# A nanobody against a Dyella VOC family protein

The starting design was a nanobody that sat against its target, a VOC family protein from unclassified Dyella, using all three CDR loops and part of its framework. The complexes were modeled, and every binding outcome was predicted from them rather than measured.

Target sequence: MDVTAYLMFDGRCEEAFQFYERCLGGKIQRLVRYSDMPDCPPEMKQAVGDRIAHVNLKVDGCMLMGSDSGDPQKYPHEGYKGFSVCINSQDVDQAEKVFQALSEQATTITMPLSKTSWSERFGMLVDRYGVEWMVNVDMRG

Starting design: QVQLQESGGGLVQAGGSLRLSCAASGNEVSAIIMGWYRQAPGKEREFVAAIMDINADLYADSVKGRFTISRDNAKNTVYLQMNSLKPEDTAVYYCASIPKLYWGQGTQVTVSS

Numbering is sequential along each chain, not by an antibody scheme, and residues belong to the binder unless marked as the target's.

In CDR1, I32 lay against target strand residues A53 and H54, while I33 touched target Y34, M37 and A53. CDR2 reached target M8 and the target loop carrying G70, K74 and Y75. In CDR3, P99 rested on target R30 and V32. Y37, I98, L101 and W103 gathered around target P38, F47 covered target M37, P41 and M44, and R45 formed a salt bridge with target D39.

## CDR2 and CDR3 at the target's strands and loops

The first variant, I54Y in CDR2, sharply decreased predicted affinity. Isoleucine had rested on target M8, whereas tyrosine met target Y6. L58 gained a contact, but I32 and M52 lost target A53, and I33 lost target Y34. The larger ring probably shifted how the binder sat.

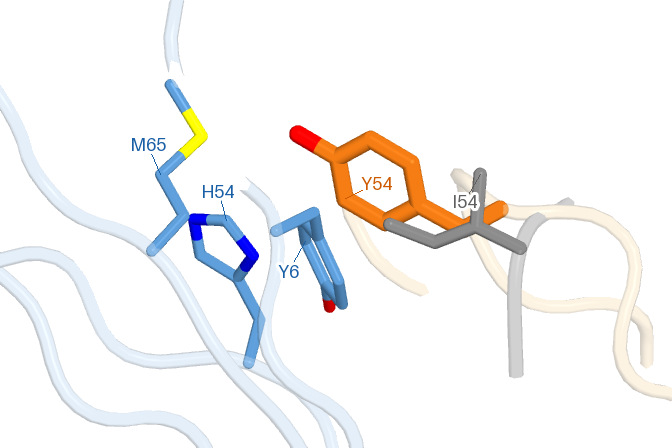
I54Y near target Y6, H54 and M65, with the old binder laid onto the new pose, the old side chain gray, the new one orange and target residues blue. Here and below, any dashes link polar atoms that lie close in one sampled model; the discussion ignores those that don't recur across predictions.

With A56Q, also in CDR2, predicted affinity increased, and this variant became the current lead. Alanine had touched target Y34 and G70; the longer glutamine lay against target Y75. D57 gained a backbone hydrogen bond to that tyrosine, I32 reached target V32, and I98 reached target D36. These gains apparently outweighed losses that included N55's hydrogen bonds to target S67 and G70.

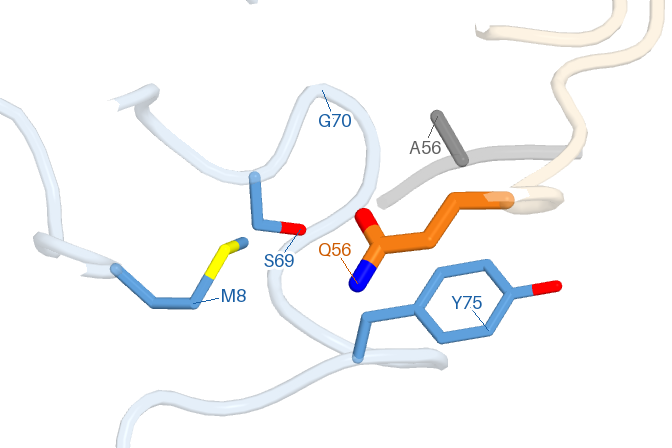
A56Q near target S69, G70 and Y75, with the old binder laid onto the new pose.

Pairing L58I in CDR2 with P99F in CDR3 left predicted affinity about the same, and neither was kept. Position 58 exchanged target D71 for target M37 and M44. Phenylalanine spread over target V32, D36, M37 and A53, while I32 lost target V32, A53 and H54. Gains and losses may have cancelled.

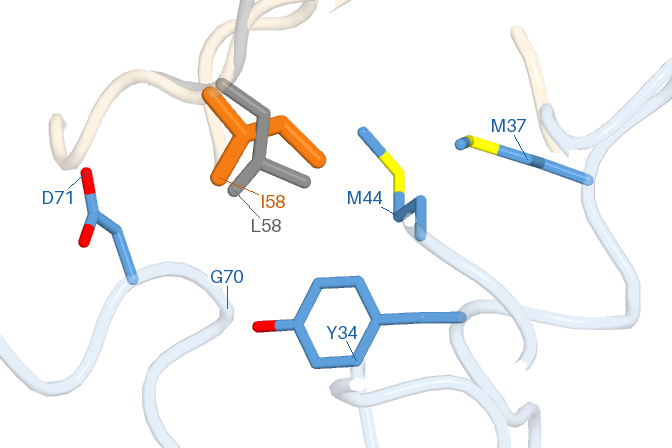
L58I among target Y34, M37, M44, G70 and D71.

Predicted affinity decreased with L101K in CDR3. Leucine had pressed against target P38, but lysine only grazed target D36. A loosely placed opposite charge seemed a poor substitute for nonpolar contact with the proline ring.

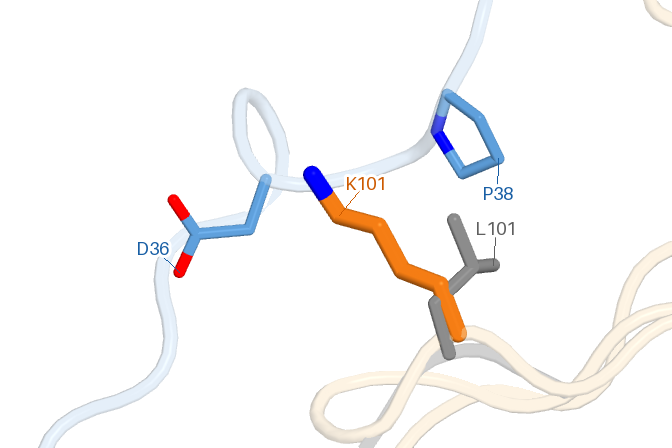
L101K beside target D36 and P38.

Back in CDR2, Q56S brought a large decrease in predicted affinity. Serine merely brushed target Y34 and Y75, and D57 lost its backbone hydrogen bond to target Y75. The side chain was probably too short to support the arrangement that glutamine had allowed.

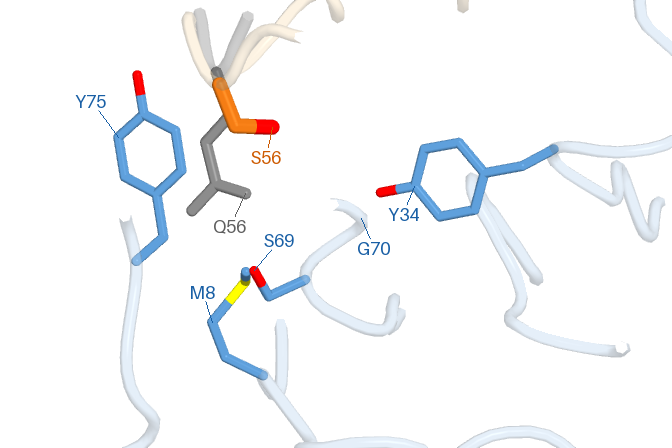
Q56S near target Y34, G70 and Y75.

When Q56R was combined with L101Y, predicted affinity decreased steeply. The original residues had rested on target Y75 and P38, respectively. The variant could not be placed reliably on the target, so its contacts offered no explanation and neither mutation could be singled out.

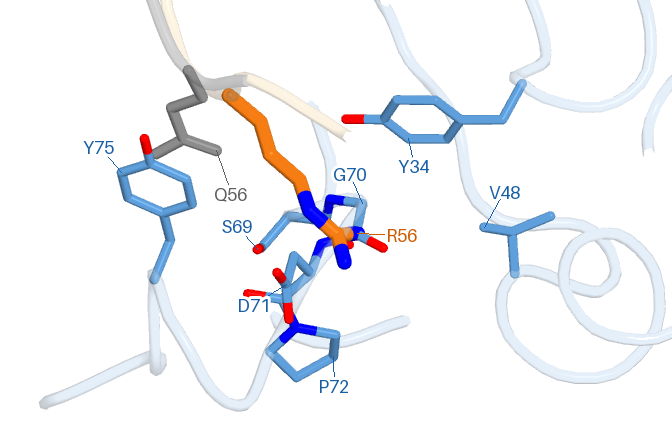
Q56R near target Y34, D71 and Y75, with the variant laid onto the earlier design's pose.

Q56Y greatly decreased predicted affinity. Tyrosine lay against target Y34 and Y75, yet D57's backbone hydrogen bond disappeared again, as did I32's contact with target A53. Touching target Y75 was evidently not enough: glutamine may have had the length and flexibility to do so while preserving its neighbor's bond.

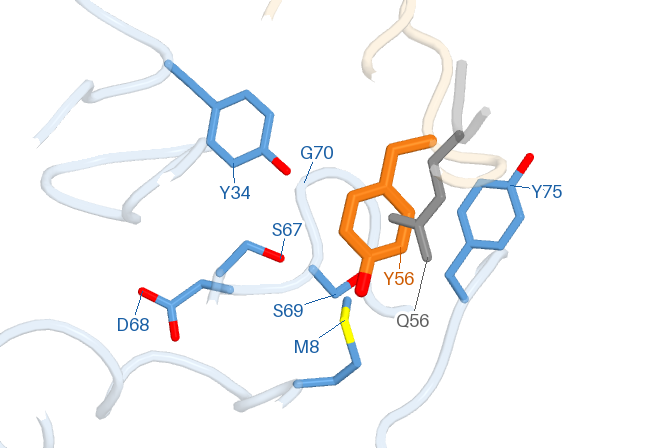
Q56Y near target Y34, S69, G70 and Y75.

## Nonpolar and polar contacts across the three loops

Together, I33V in CDR1 and N55Y in CDR2 produced a large decrease in predicted affinity. The shorter valine kept target M37 but lost target A53, while tyrosine, like asparagine, only skimmed target Y75. I98 also lost target P38. Thinner nonpolar packing may have outweighed several gains elsewhere, though each mutation's share was unknown.

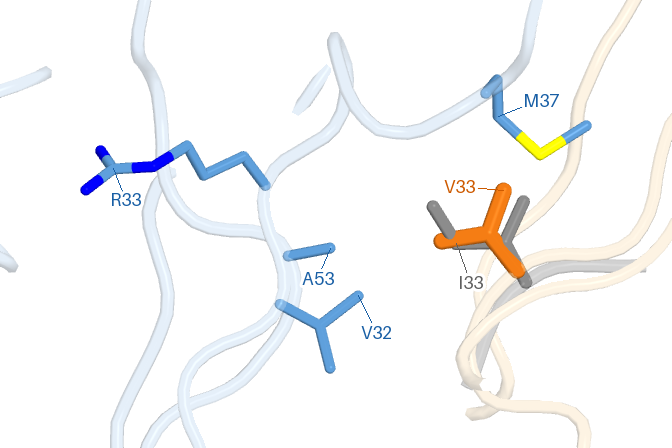
I33V near target V32, M37 and A53.

Predicted affinity was essentially unchanged by D57S in CDR2, which was not adopted. Serine replaced the salt bridge to target K74 with a hydrogen bond and kept the bonds to target Y75, while Q56 gained one to target S69. A neutral polar group thus seemed able to stand in for the charge.

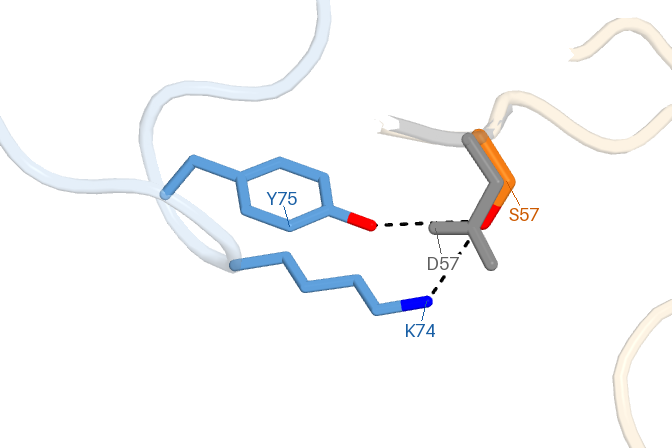
D57S beside target K74 and Y75.

The CDR3 pair I98H and P99M strongly decreased predicted affinity. Histidine kept target D36 and reached target V32 but gave up target M37 and P38. Methionine made only glancing contact with target R30, where proline had rested on both target R30 and V32. Lost packing, or the loss of proline's rigidity, could have contributed.

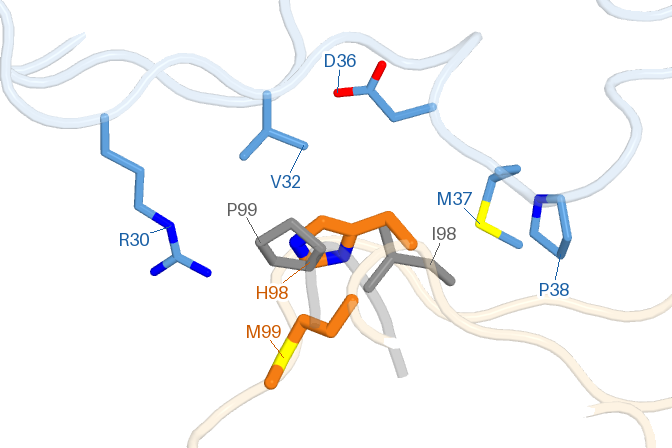
I98H and P99M near target R30, V32, D36, M37 and P38.

A50D with L58A, both in CDR2, decreased predicted affinity by a wide margin. A50 had lightly touched target M37, and L58 had covered target Y34, G70 and D71. No dependable pose emerged, so a charge near methionine and the removal of leucine's bulk remained only possible causes.

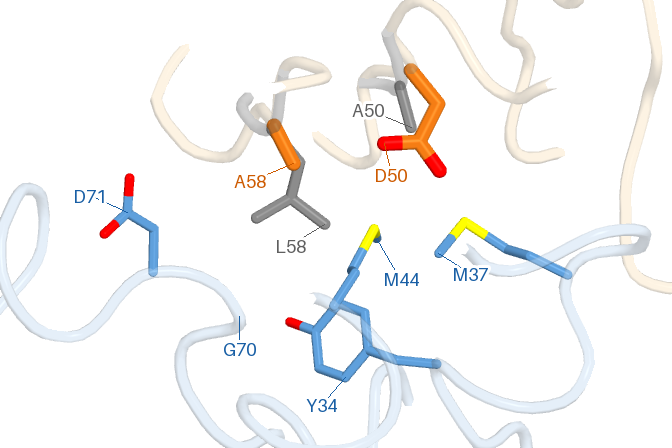
L58A and A50D near target Y34, M37 and G70, with the variant laid onto the earlier design's pose.

For L58H alone, predicted affinity decreased. Histidine retained target G70 and D71 but traded target Y34 for target M44. The polar ring probably suited this largely nonpolar patch less well than leucine or isoleucine, both of which had reached the tyrosine.

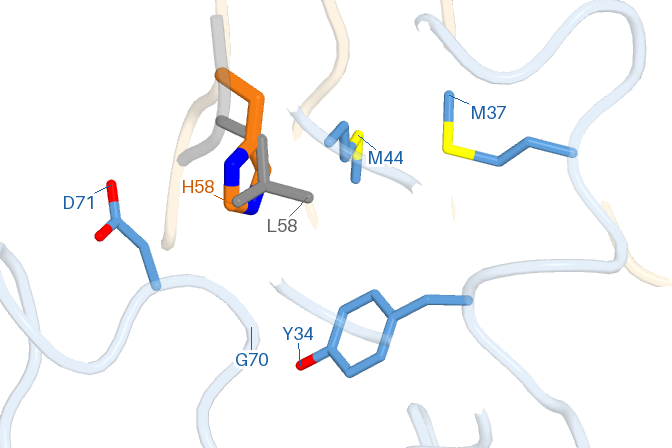
L58H among target Y34, M44, G70 and D71.

## CDR1 along the target's strands, with CDR2 alongside

A variant carrying I32V in CDR1 and D57A in CDR2 showed little change in predicted affinity, so the current lead stood. Valine lost target R30 but kept target V32, A53 and H54. Alanine preserved the backbone hydrogen bond to target Y75 while giving up the side-chain bond and the salt bridge to target K74.

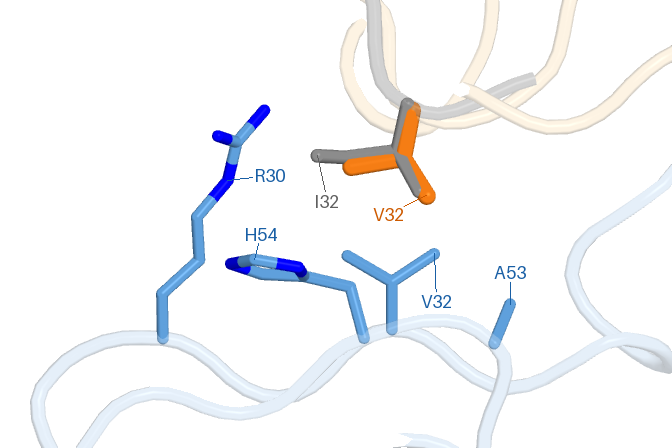
I32V in the double variant, near target R30, V32, A53 and H54.

On its own, I32V increased predicted affinity and joined A56Q in the current lead. Again it shed target R30 and kept the other strand contacts. No new contact explained the gain, although the smaller branched side chain may have fitted more easily. The comparison suggested that D57A had cancelled this benefit in the preceding variant.

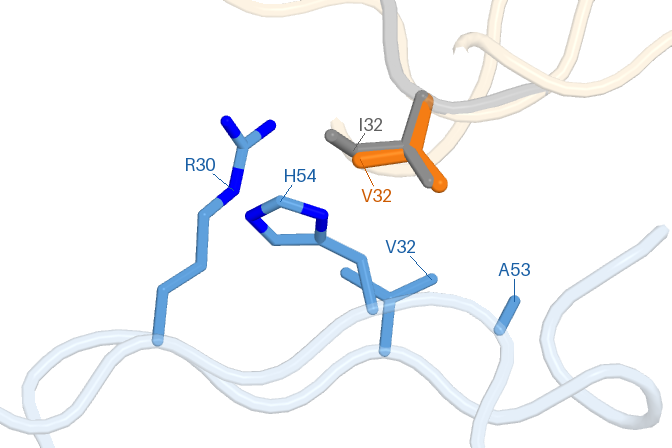
I32V alone, near target R30, V32, A53 and H54.

Predicted affinity decreased sharply when V32S was paired with A50T. Serine lost the packing against target V32, A53 and H54 and only grazed target R30. Threonine pressed more firmly on target M37, which I98 gained and I33 lost. Removing the nonpolar contact at position 32 was a plausible cause, but it was not isolated.

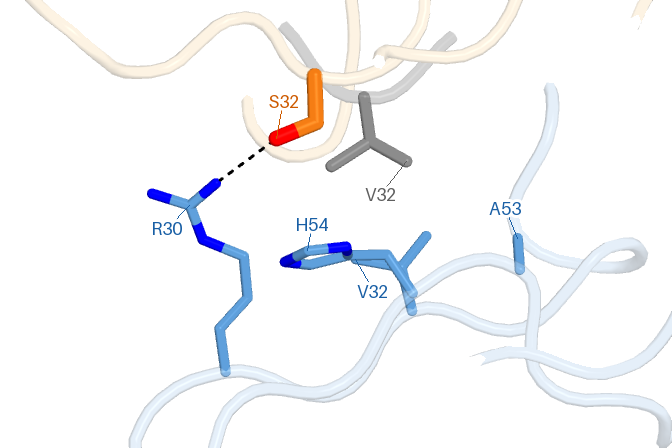
V32S near target R30, V32, A53 and H54.

The CDR1 mutation S30T decreased predicted affinity. Both serine and threonine made a backbone hydrogen bond to target R30, so the contacts did not reveal why the added methyl group was unfavorable.

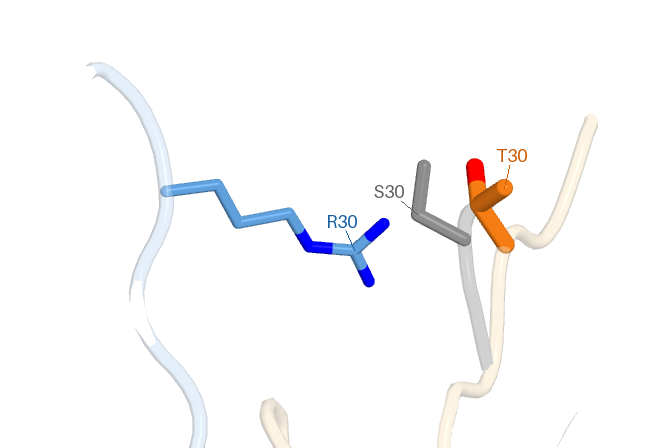
S30T beside target R30.

With V29E and A31V, both in CDR1, predicted affinity increased, and both entered the current lead. Position 29 had no consistent target contact before or after, and position 31 still only brushed target R30. An effect on loop shape or long-range electrostatics was conceivable, but the contacts explained nothing and neither mutation could take sole credit.

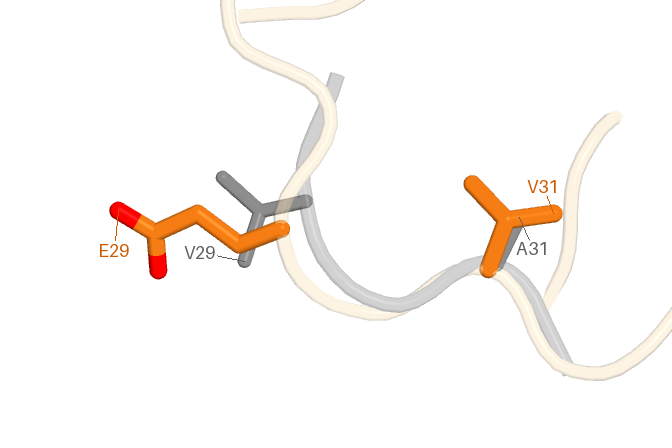
A31V and V29E, with no target residue close enough to be drawn.

In CDR2, N55W led to a decrease in predicted affinity. Tryptophan, like asparagine, scarcely reached target Y75. L58 gained target M44, but D57 lost its backbone hydrogen bond to target Y75, suggesting that the bulky ring disturbed the loop.

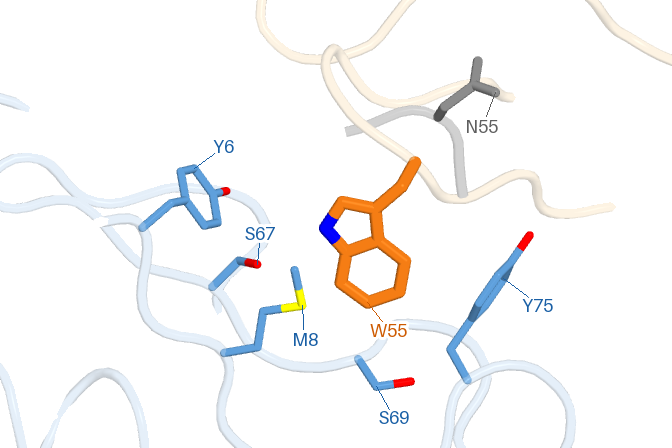
N55W near target Y6, M8, S67, S69 and Y75.

## The whole interface

The best design carried V29E, A31V, I32V and A56Q. Its modeled interface was confident, and its predicted affinity had increased greatly over the start.

Final design: QVQLQESGGGLVQAGGSLRLSCAASGNEESVVIMGWYRQAPGKEREFVAAIMDINQDLYADSVKGRFTISRDNAKNTVYLQMNSLKPEDTAVYYCASIPKLYWGQGTQVTVSS

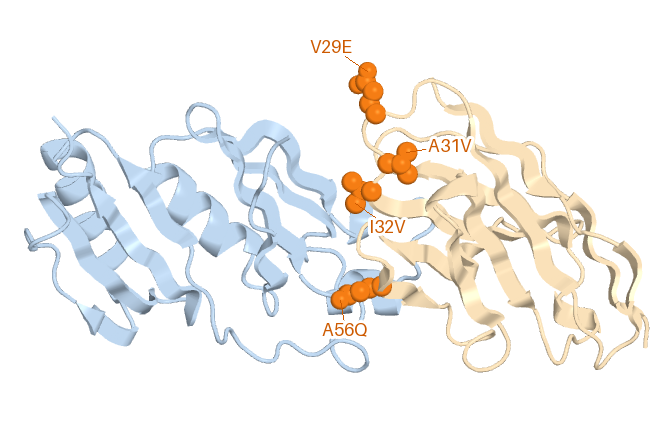
The final complex, with the target pale blue, the binder pale orange and side chains that differ from the start as orange spheres.

The predictions favored nonpolar cover for target M37 and P38, supplied by I33, F47, Y37, I98, L101 and W103, with R45 pairing with target D39 nearby. The framework residues among these were never varied. On the target's strands, they favored a compact valine at binder position 32 and isoleucine over tyrosine at 54. Serine was preferred to threonine at 30, and E29 and V31 helped as a pair.

Around target K74 and Y75, the predictions favored glutamine at 56 and a hydrogen-bonding side chain, aspartate or serine, at 57, with an aliphatic residue at 58 against target Y34. They argued against large aromatic rings at 54 to 56, serine at 56, and polar replacements for L58 or L101. They also favored protecting the backbone hydrogen bond between position 57 and target Y75, since predicted affinity decreased in every variant seen to lose it.